# Shaping a nanobody against a UBA domain

The target, a UBA domain-containing protein from Pentapetalae: MSRQTSPGSSGDPIADKYITSGLNRDAVPLAVANFGDNPTKVREFADHYTRLRDMGFSSNAVGEALLMFDNDTEKALAYLLNNSS

The starting nanobody: DVQLVESGGGLVQAGGSLRLSCAASGFTFSKAPMYWGRQAPGKGREWVSGIDSDDTLKAYASSVKGRFTISRDNAKNTLYLQMNNLKPEDTALYYCVKPKHKGVTRFDLDDEYQYWGQGTQVTVSS

In silico complex, binder last:
């Protein structure tokens, strides 16, 4: 049975704020850890993360690639395509 | 149910151009990311290019960047690859590719994770 979950139950109030606002729960902790409480950068990162996840890459690979290339999704995708296992 | 049918391959001299098409059916094309892959004779498959569902994110393997352009027409359920300045090393069977599921943990050459078309042959003579 589905239940309404608390979408921001990460133990980090900053991350919880962004998750509760609708941003990807897997992306937000990475974004906050790397950019702090910066709404513009956190939202940008979460959006790019979701796009690459929708293209079929694993959570860990997407996060690593985006951070490696300063949140440049085109460079991150090219890296993921060339370094797929 | 998913069908991917590539066309537009052929024999071309080095420096020439070709445009590949992939007619897609059996799924909601406008919601799916799409890829081109290729396999040279006696070699493994490799990724060439990818495009997201709304045509806003595109990427290319380093070996083709600047020469190939991926595009899609969601109204026609068609994926394209424009190939310019072709080189003999571009000779391969070119495949249209669709992931089976969101969030797969890996891309590999196994049919378990991807739908692959039958391919269209591109042969570049020197």
């Amino acid at each position: 049975m589905s239940r309404q979950t608390s979408p921001g139950s990460s133990g980090d109030p900053i991350a919880d704020k962004y998750i509760t606002s609708g941003l990807n729960r897997d992306a937000v902790p990475l974004a906050v850890a790397n950019f702090g409480d910066n709404p513009t950068k956190v939202r940008e990162f979460a959006d790019h993360y979701t796009r690459l996840r929708d293209m079929g890459f694993s959570s860990n690979a997407v996060g690593e690639a985006l951070l490696m290339f300063d949140n440049d999704t085109e460079k991150a995708l090219a890296y993921l395509l060339n370094n797929s296992s | 149910d998913v069908q991917l049918v590539e066309s537009g391959g052929g024999l071309v001299q080095a420096g020439g151009s070709l445009r590949l098409s992939c007619a897609a059916s059996g799924f909601t094309f406008s919601k799916a990311p799409m890829y081109w892959g290729r396999q040279a004779p006696g070699k493994g498959r490799e990724w060439v290019s990818g495009i997201d569902s709304d045509d806003t994110l595109k990427a290319y393997a380093s070996s083709v960047k600047g020469r190939f352009t991926i595009s899609r027409d969601n109204a026609k359920n068609t994926l394209y690859l424009q190939m310019n300045n072709l080189k003999p090393e571009d000779t391969a069977l070119y495949y249209c590719v669709k992931p089976k599921h969101k969030g797969v943990t890996r891309f590999d050459l196994d049919d378990e994770y991807q739908y692959w078309g039958q391919g269209t042959q591109v042969t570049v003579s020197s």

Residues are numbered sequentially along each chain, without an antibody numbering scheme. Every structure and binding outcome here is computed rather than measured.

The site comprises two helical stretches of the target, Arg51 to Met55 and Thr73 to Asn82, with loop residues Gly56 to Ser58, Ser84 and Ser85. Initially, binder Pro33, Tyr35, Asp52 and Leu57 surround target Met55, and Tyr35 hydrogen-bonds to its backbone. Binder Trp47 and Ala59 lie against the later helix.

## The Met55 patch and its edges

How does L57E/T105I/F107S compare with the starting design? Predicted binding is weaker, and the model cannot place the binder reliably. Binder Leu57, in CDR2, had covered target Met55, Thr73, Glu74 and Leu77. A glutamate plausibly suits neither those nonpolar side chains nor the nearby acid, although the two CDR3 edits may also contribute.

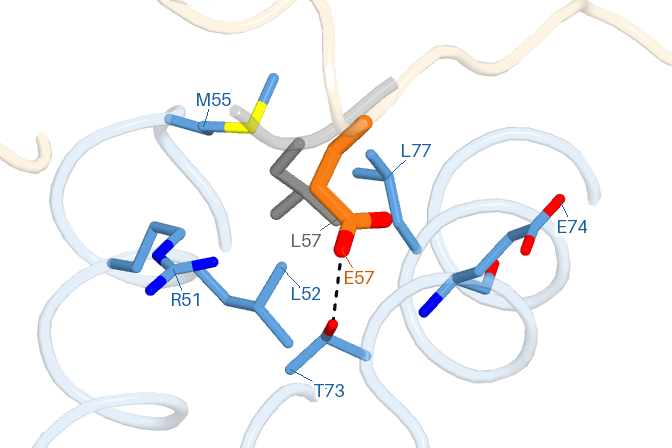
L57E near target Met55, Glu74 and Leu77, with the old side chain gray, the new one orange and target residues blue. Dashes in these pictures mark polar contacts in a single prediction; some don't hold up in repeat predictions, and the text doesn't count them.

What does P33L do in CDR1? It gives a poorer predicted binder, again with no dependable pose. Binder Pro33 had rested on target Met55. Leucine is also nonpolar, so the proline's compactness or rigid backbone may be what matters.

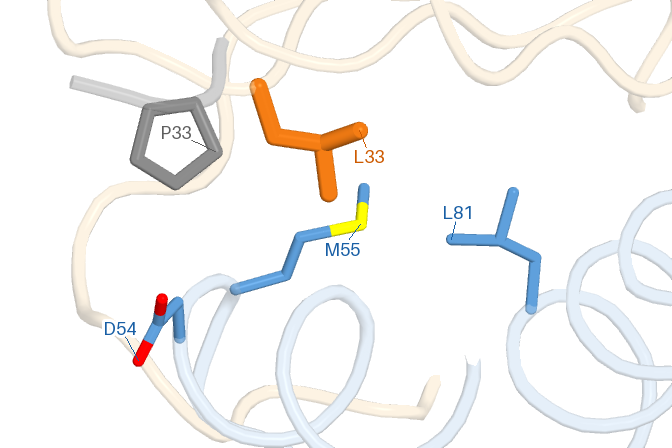
P33L beside target Asp54, Met55 and Leu81.

How does G50D/R106Q/F107D fare? The combination is predicted to be neutral, though the pose differs. Binder Gly50 had hardly reached the target, whereas Asp50 contacts target Met55 and forms a salt bridge with Arg51. Neither new CDR3 residue holds a contact. The starting design remains the running best.

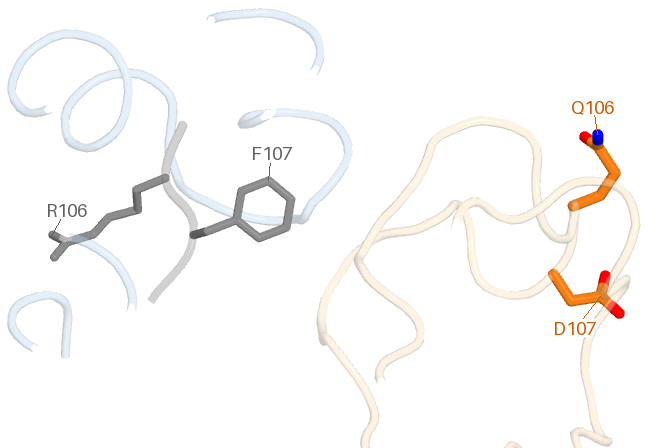
F107D and R106Q, with the old binder laid onto the new pose and no target residue near enough to draw.

What follows from G50V/T105D? The modelled interface improves, and this becomes the running best. Binder Val50, in CDR2, packs against target Met55, Leu77 and Leu81, apparently filling a hydrophobic space that glycine left open. Binder Asp105 pairs with target Arg53, where threonine only grazed Ser58, and the backbone of binder Tyr60 gains a hydrogen bond to target Asn82. This round alone cannot divide the credit.

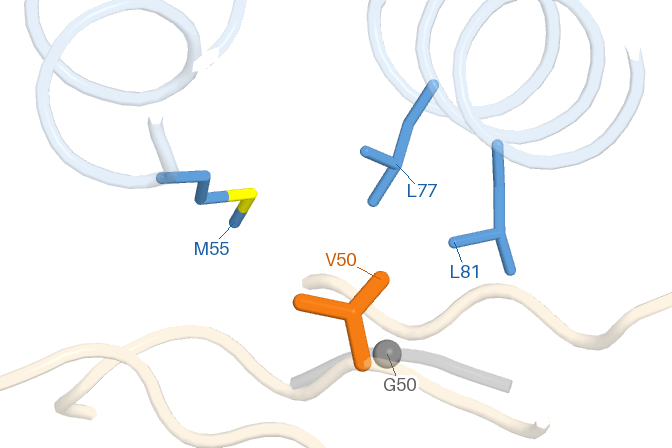
G50V among target Met55, Leu77 and Leu81.

Next comes P33I/D52T: what is the result? The pair is inferior by the score and is dropped. Both new residues still touch target Met55, but binder position 33 loses target Asp54 and position 52 loses its salt bridge to target Arg51. The pose shifts, and binder Tyr35 and Val50 let go of Met55. Either edit could be responsible.

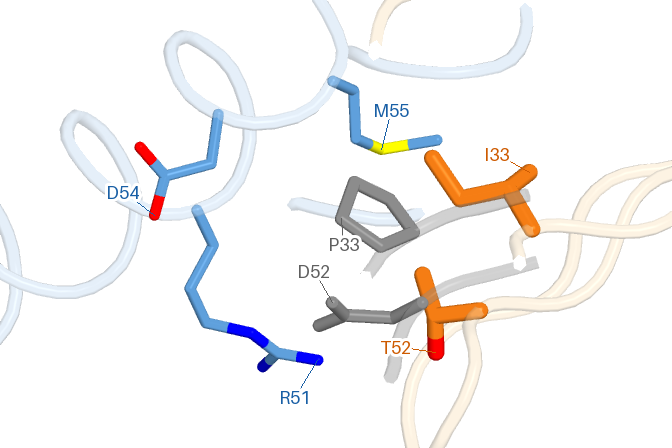
D52T and P33I near target Arg51, Asp54 and Met55.

## CDR3, CDR2 and the target loop

What is the effect of D105G in CDR3? Predicted binding is essentially unchanged, so the running best keeps Asp105. The salt bridge to target Arg53 disappears, and glycine merely brushes target Gly56, Phe57 and Ser58. That bridge seems to add little, which points toward Val50 as the source of the earlier gain.

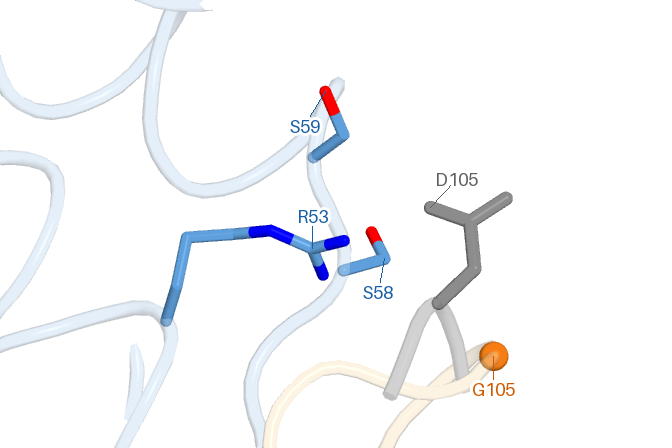
D105G near target Arg53, Ser58 and Ser59.

Where does V104N leave the design? It is a better predicted binder and takes over as the running best. Binder Val104 had a backbone hydrogen bond to target Arg53, while Asn104 has no lasting contact. Binder Leu57 gains target Arg51, but Gly103 loses its bond to Arg53 and Phe107 leaves target Gly56 and Phe57. The contacts do not explain the improvement.

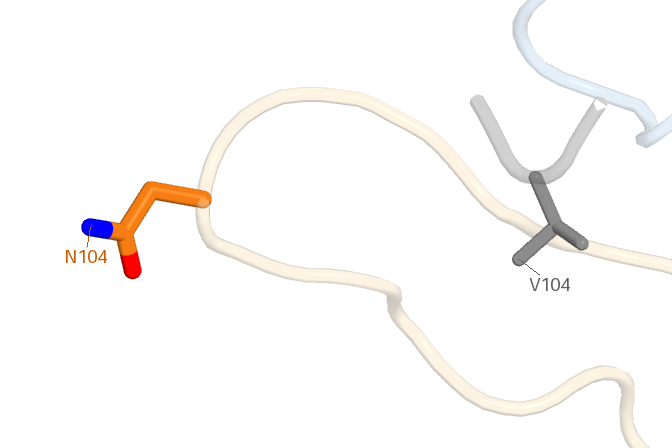
V104N, with the old binder laid onto the new pose and no target residue within drawing range.

How does D52S/L109I compare? The score hardly moves, and neither edit is kept. Binder position 52 trades its salt bridge with target Arg51 for contact with Met55. Binder position 109 withdraws from target Gly56 and Phe57, while Phe107 returns to Gly56. This second salt bridge also looks dispensable, at least in this combination.

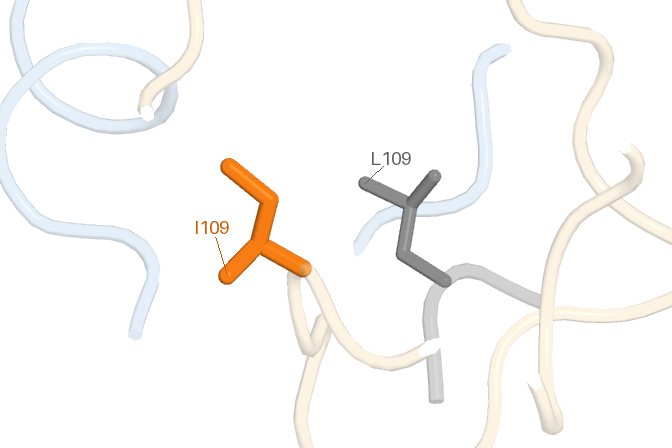
L109I, with the old binder laid onto the new pose and no target residue close enough to show.

What comes of D55G/T56D/D105G? Predicted binding is stronger, and all three edits enter the running best. Binder position 55 has no stable contact before or after, and position 56 gives up its hydrogen bond to target Arg51. Binder Gly105 skims the target loop, where Asp105 had lost its hold. The notable gain is next door: binder Arg106 and Phe107 both form backbone hydrogen bonds with target Gly56, and Phe107 packs against target Phe57. Glycine may let CDR3 settle closer, but D105G was neutral alone in an earlier background, so no single edit earns the credit.

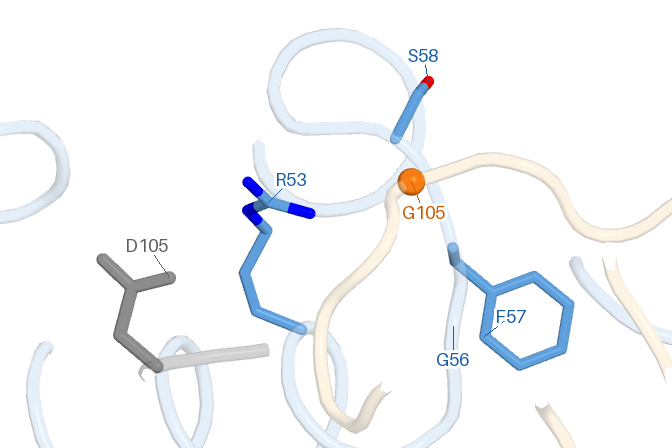
D105G near target Arg53, Gly56, Phe57 and Ser58, with the old binder laid onto the new pose.

And K102G, also in CDR3? It is predicted to be deleterious and is discarded. Binder Lys102 lay against target Asp54, a suitable neighbor for a positive side chain, and glycine reaches nothing. Binder Arg106 loses its bond to target Gly56, and Phe107 leaves target Phe57 and Leu81, suggesting that the lysine helps position the loop.

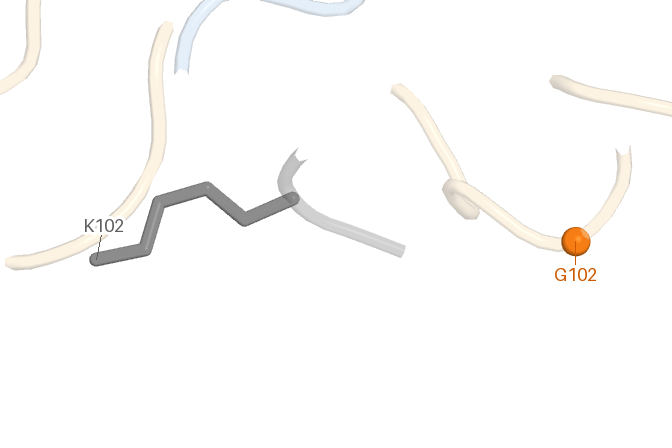
K102G, with the old binder laid onto the new pose and no target residue near enough to appear.

## Around Met55, Leu77 and Leu81

What happens with P33E? The modelled interface deteriorates sharply. Binder Glu33 still touches target Met55, but Val50 and Asp52 no longer do, and Tyr35 loses its hydrogen bond to that residue's backbone. A new salt bridge from binder Asp54 to target Arg51 does not compensate. Charge probably sits badly here, and since the designs with leucine and isoleucine also scored lower, proline's shape seems important too.

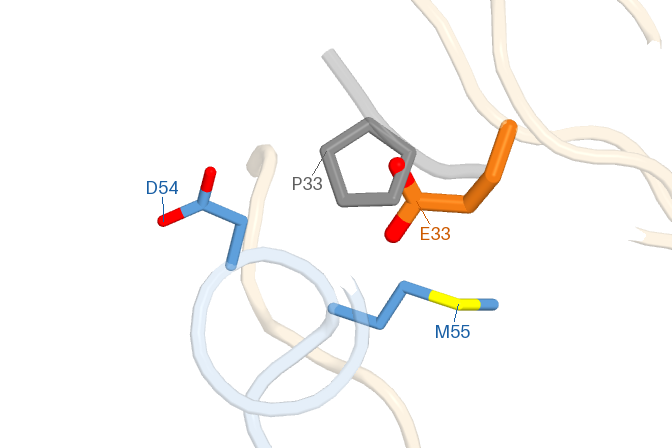
P33E beside target Asp54 and Met55.

How does G105V/D108Q measure up? It yields a poorer predicted binder than the running best. Binder Val105, like glycine, only grazes the target loop, and position 108 loses a faint contact with target Ser85. Binder Arg106 loses its bond to target Gly56, and Phe107 slips off target Leu81. A branched residue may hinder the loop's approach, though neither edit is isolated.

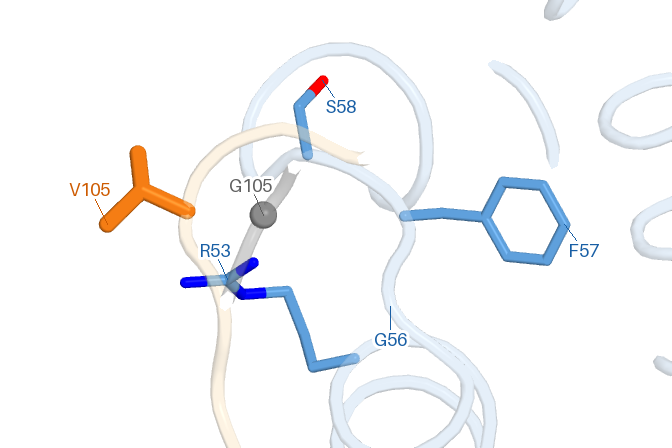
G105V near target Arg53, Gly56, Phe57 and Ser58.

What does the reversion V50G show? Predicted binding weakens, so valine stays. Binder position 50 goes from packing on target Met55, Leu77 and Leu81 to scarcely touching Met55 and Leu81. Binder Tyr35 picks up contacts with those two and with target Phe57, but both CDR3 backbone bonds to target Gly56 vanish. This single edit supports a real role for the valine in the model.

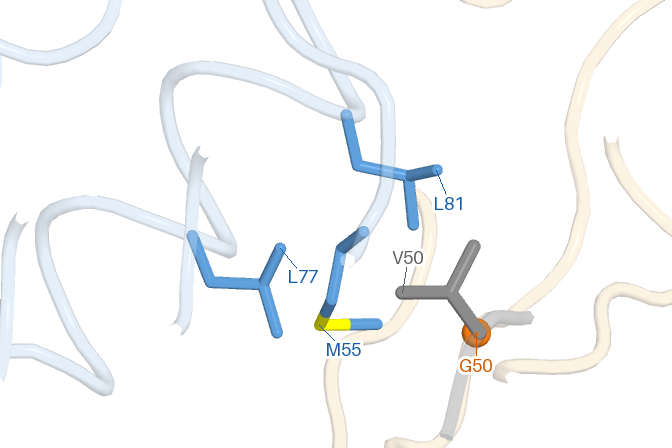
V50G among target Met55, Leu77 and Leu81.

How is L57W received in CDR2? It scores as inferior to the running best. Binder Leu57 lay along target Thr73, Glu74 and Leu77, whereas tryptophan keeps Thr73 and otherwise turns to His48, Arg51 and Leu52. Binder Ala59 loses target Ala78, and Arg106 loses its bond to target Gly56. The large ring probably finds new partners at the expense of the overall fit.

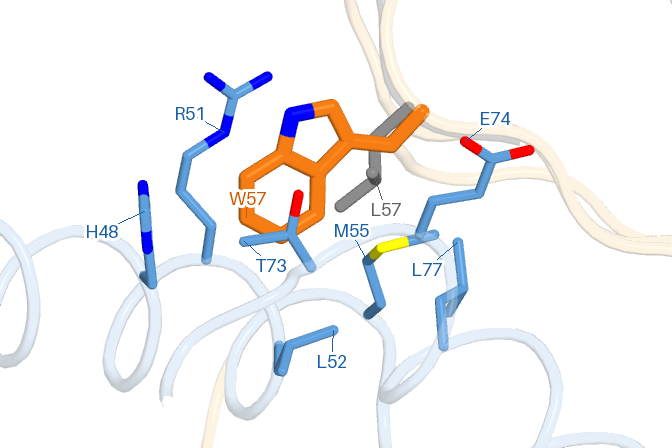
L57W among target His48, Arg51, Leu52, Thr73, Glu74 and Leu77.

What about F107I in CDR3? The edit is predicted to be deleterious, so phenylalanine remains. Binder Phe107 spanned target Phe57, Leu81 and Ser84. Isoleucine keeps the backbone bond to target Gly56 but packs on Met55, Gly56 and Phe57 instead. In this pose, the ring's longer reach seems useful for linking the target's loop and helix.

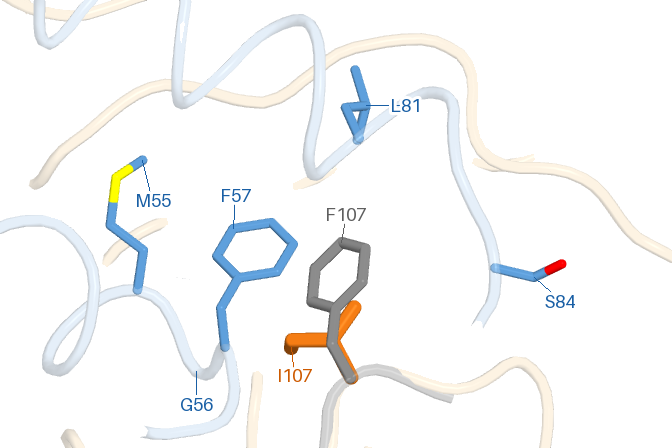
F107I near target Met55, Gly56, Phe57, Leu81 and Ser84.

How does V50P turn out? Predicted binding is far weaker. Binder Pro50 retains target Leu77 and Leu81 but loses Met55, as does binder Asp52. The backbone bonds from binder Tyr60 and Ser62 to target Asn82 also break. Proline lacks a backbone NH and may distort the strand leading into CDR2, which could make it costlier than glycine.

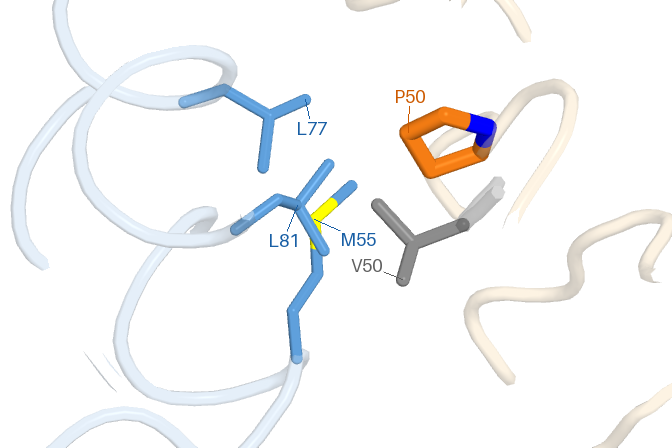
V50P near target Met55, Leu77 and Leu81.

## The loops flanking the hydrophobic patch

What does G103L/N104I bring to CDR3? It produces a much poorer predicted binder. The old residues only brushed the target between Arg53 and Gly56, and the larger ones make equally faint contact with target Met55 and Gly56. The pose shifts: binder Trp47 gains target Ala78 and Asn82, while Tyr35 and Val50 lose their hold on Met55. Added bulk or the loss of glycine's flexibility may be the cause.

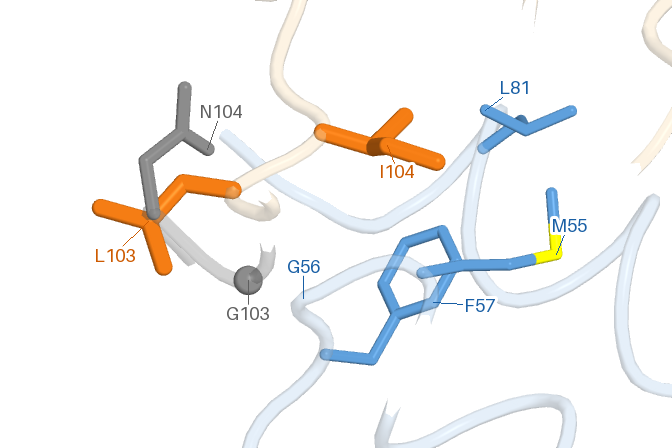
G103L and N104I near target Met55, Gly56, Phe57 and Leu81, with the old binder laid onto the new pose.

What is the outcome of D52F/K58M/G105N? The modelled interface deteriorates greatly, and the running best stands. Binder Phe52 replaces the salt bridge to target Arg51 with packing against Arg51, Met55, Thr73 and Leu77, while binder positions 58 and 105 remain marginal. The pose shifts, binder Leu57 loses target Leu77, and Tyr35 loses its bond to target Met55. The ring may crowd its neighbors, but the three edits cannot be separated.

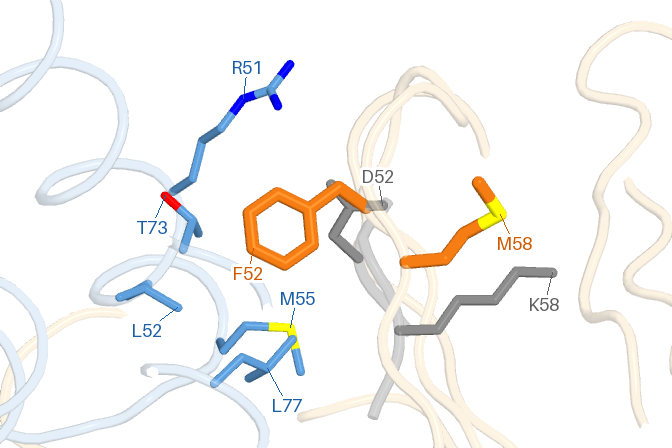
D52F and K58M near target Arg51, Leu52, Met55, Thr73 and Leu77.

## What the target wants

The best design carries G50V/D55G/T56D/V104N/T105G. It is a far better predicted binder than the start, with a moderately confident modelled interface.

Its sequence: DVQLVESGGGLVQAGGSLRLSCAASGFTFSKAPMYWGRQAPGKGREWVSVIDSDGDLKAYASSVKGRFTISRDNAKNTLYLQMNNLKPEDTALYYCVKPKHKGNGRFDLDDEYQYWGQGTQVTVSS

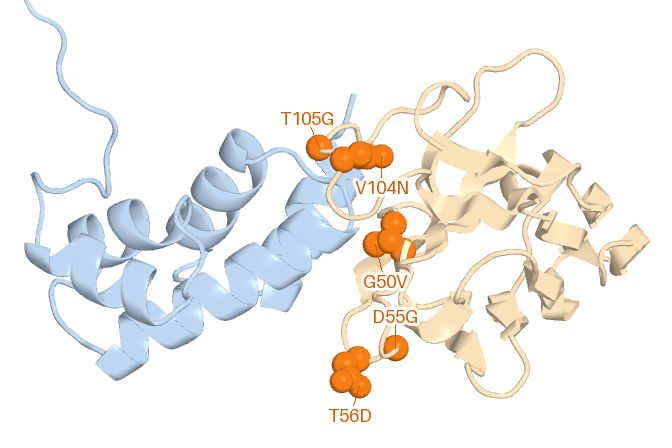
The final complex, with the target pale blue, the binder pale orange and the side chains that differ from the start as orange spheres.

The predictions favor close, modestly sized packing on target Met55, Leu77 and Leu81. On the binder, that means proline at 33, valine at 50 and leucine at 57, with Trp47 and Ala59 along the helix. They also favor keeping the hydrogen bond from binder Tyr35 to the target Met55 backbone, and those from the binder Tyr60 and Ser62 backbones to target Asn82.

In CDR3, the favored arrangement has Lys102 against target Asp54, glycine at 103 and 105, polar asparagine at 104, and an aromatic ring at 107 spanning target Phe57 and Leu81. The backbones of binder residues 106 and 107 pair with target Gly56.

Salt bridges to target Arg51 and Arg53 appear to count for less. The predictions argue against charge at binder position 33, glycine or proline at 50 and tryptophan at 57. Less certainly, because these edits came in groups, they also argue against an acid at 57, a large ring at 52 and added bulk from 103 to 105.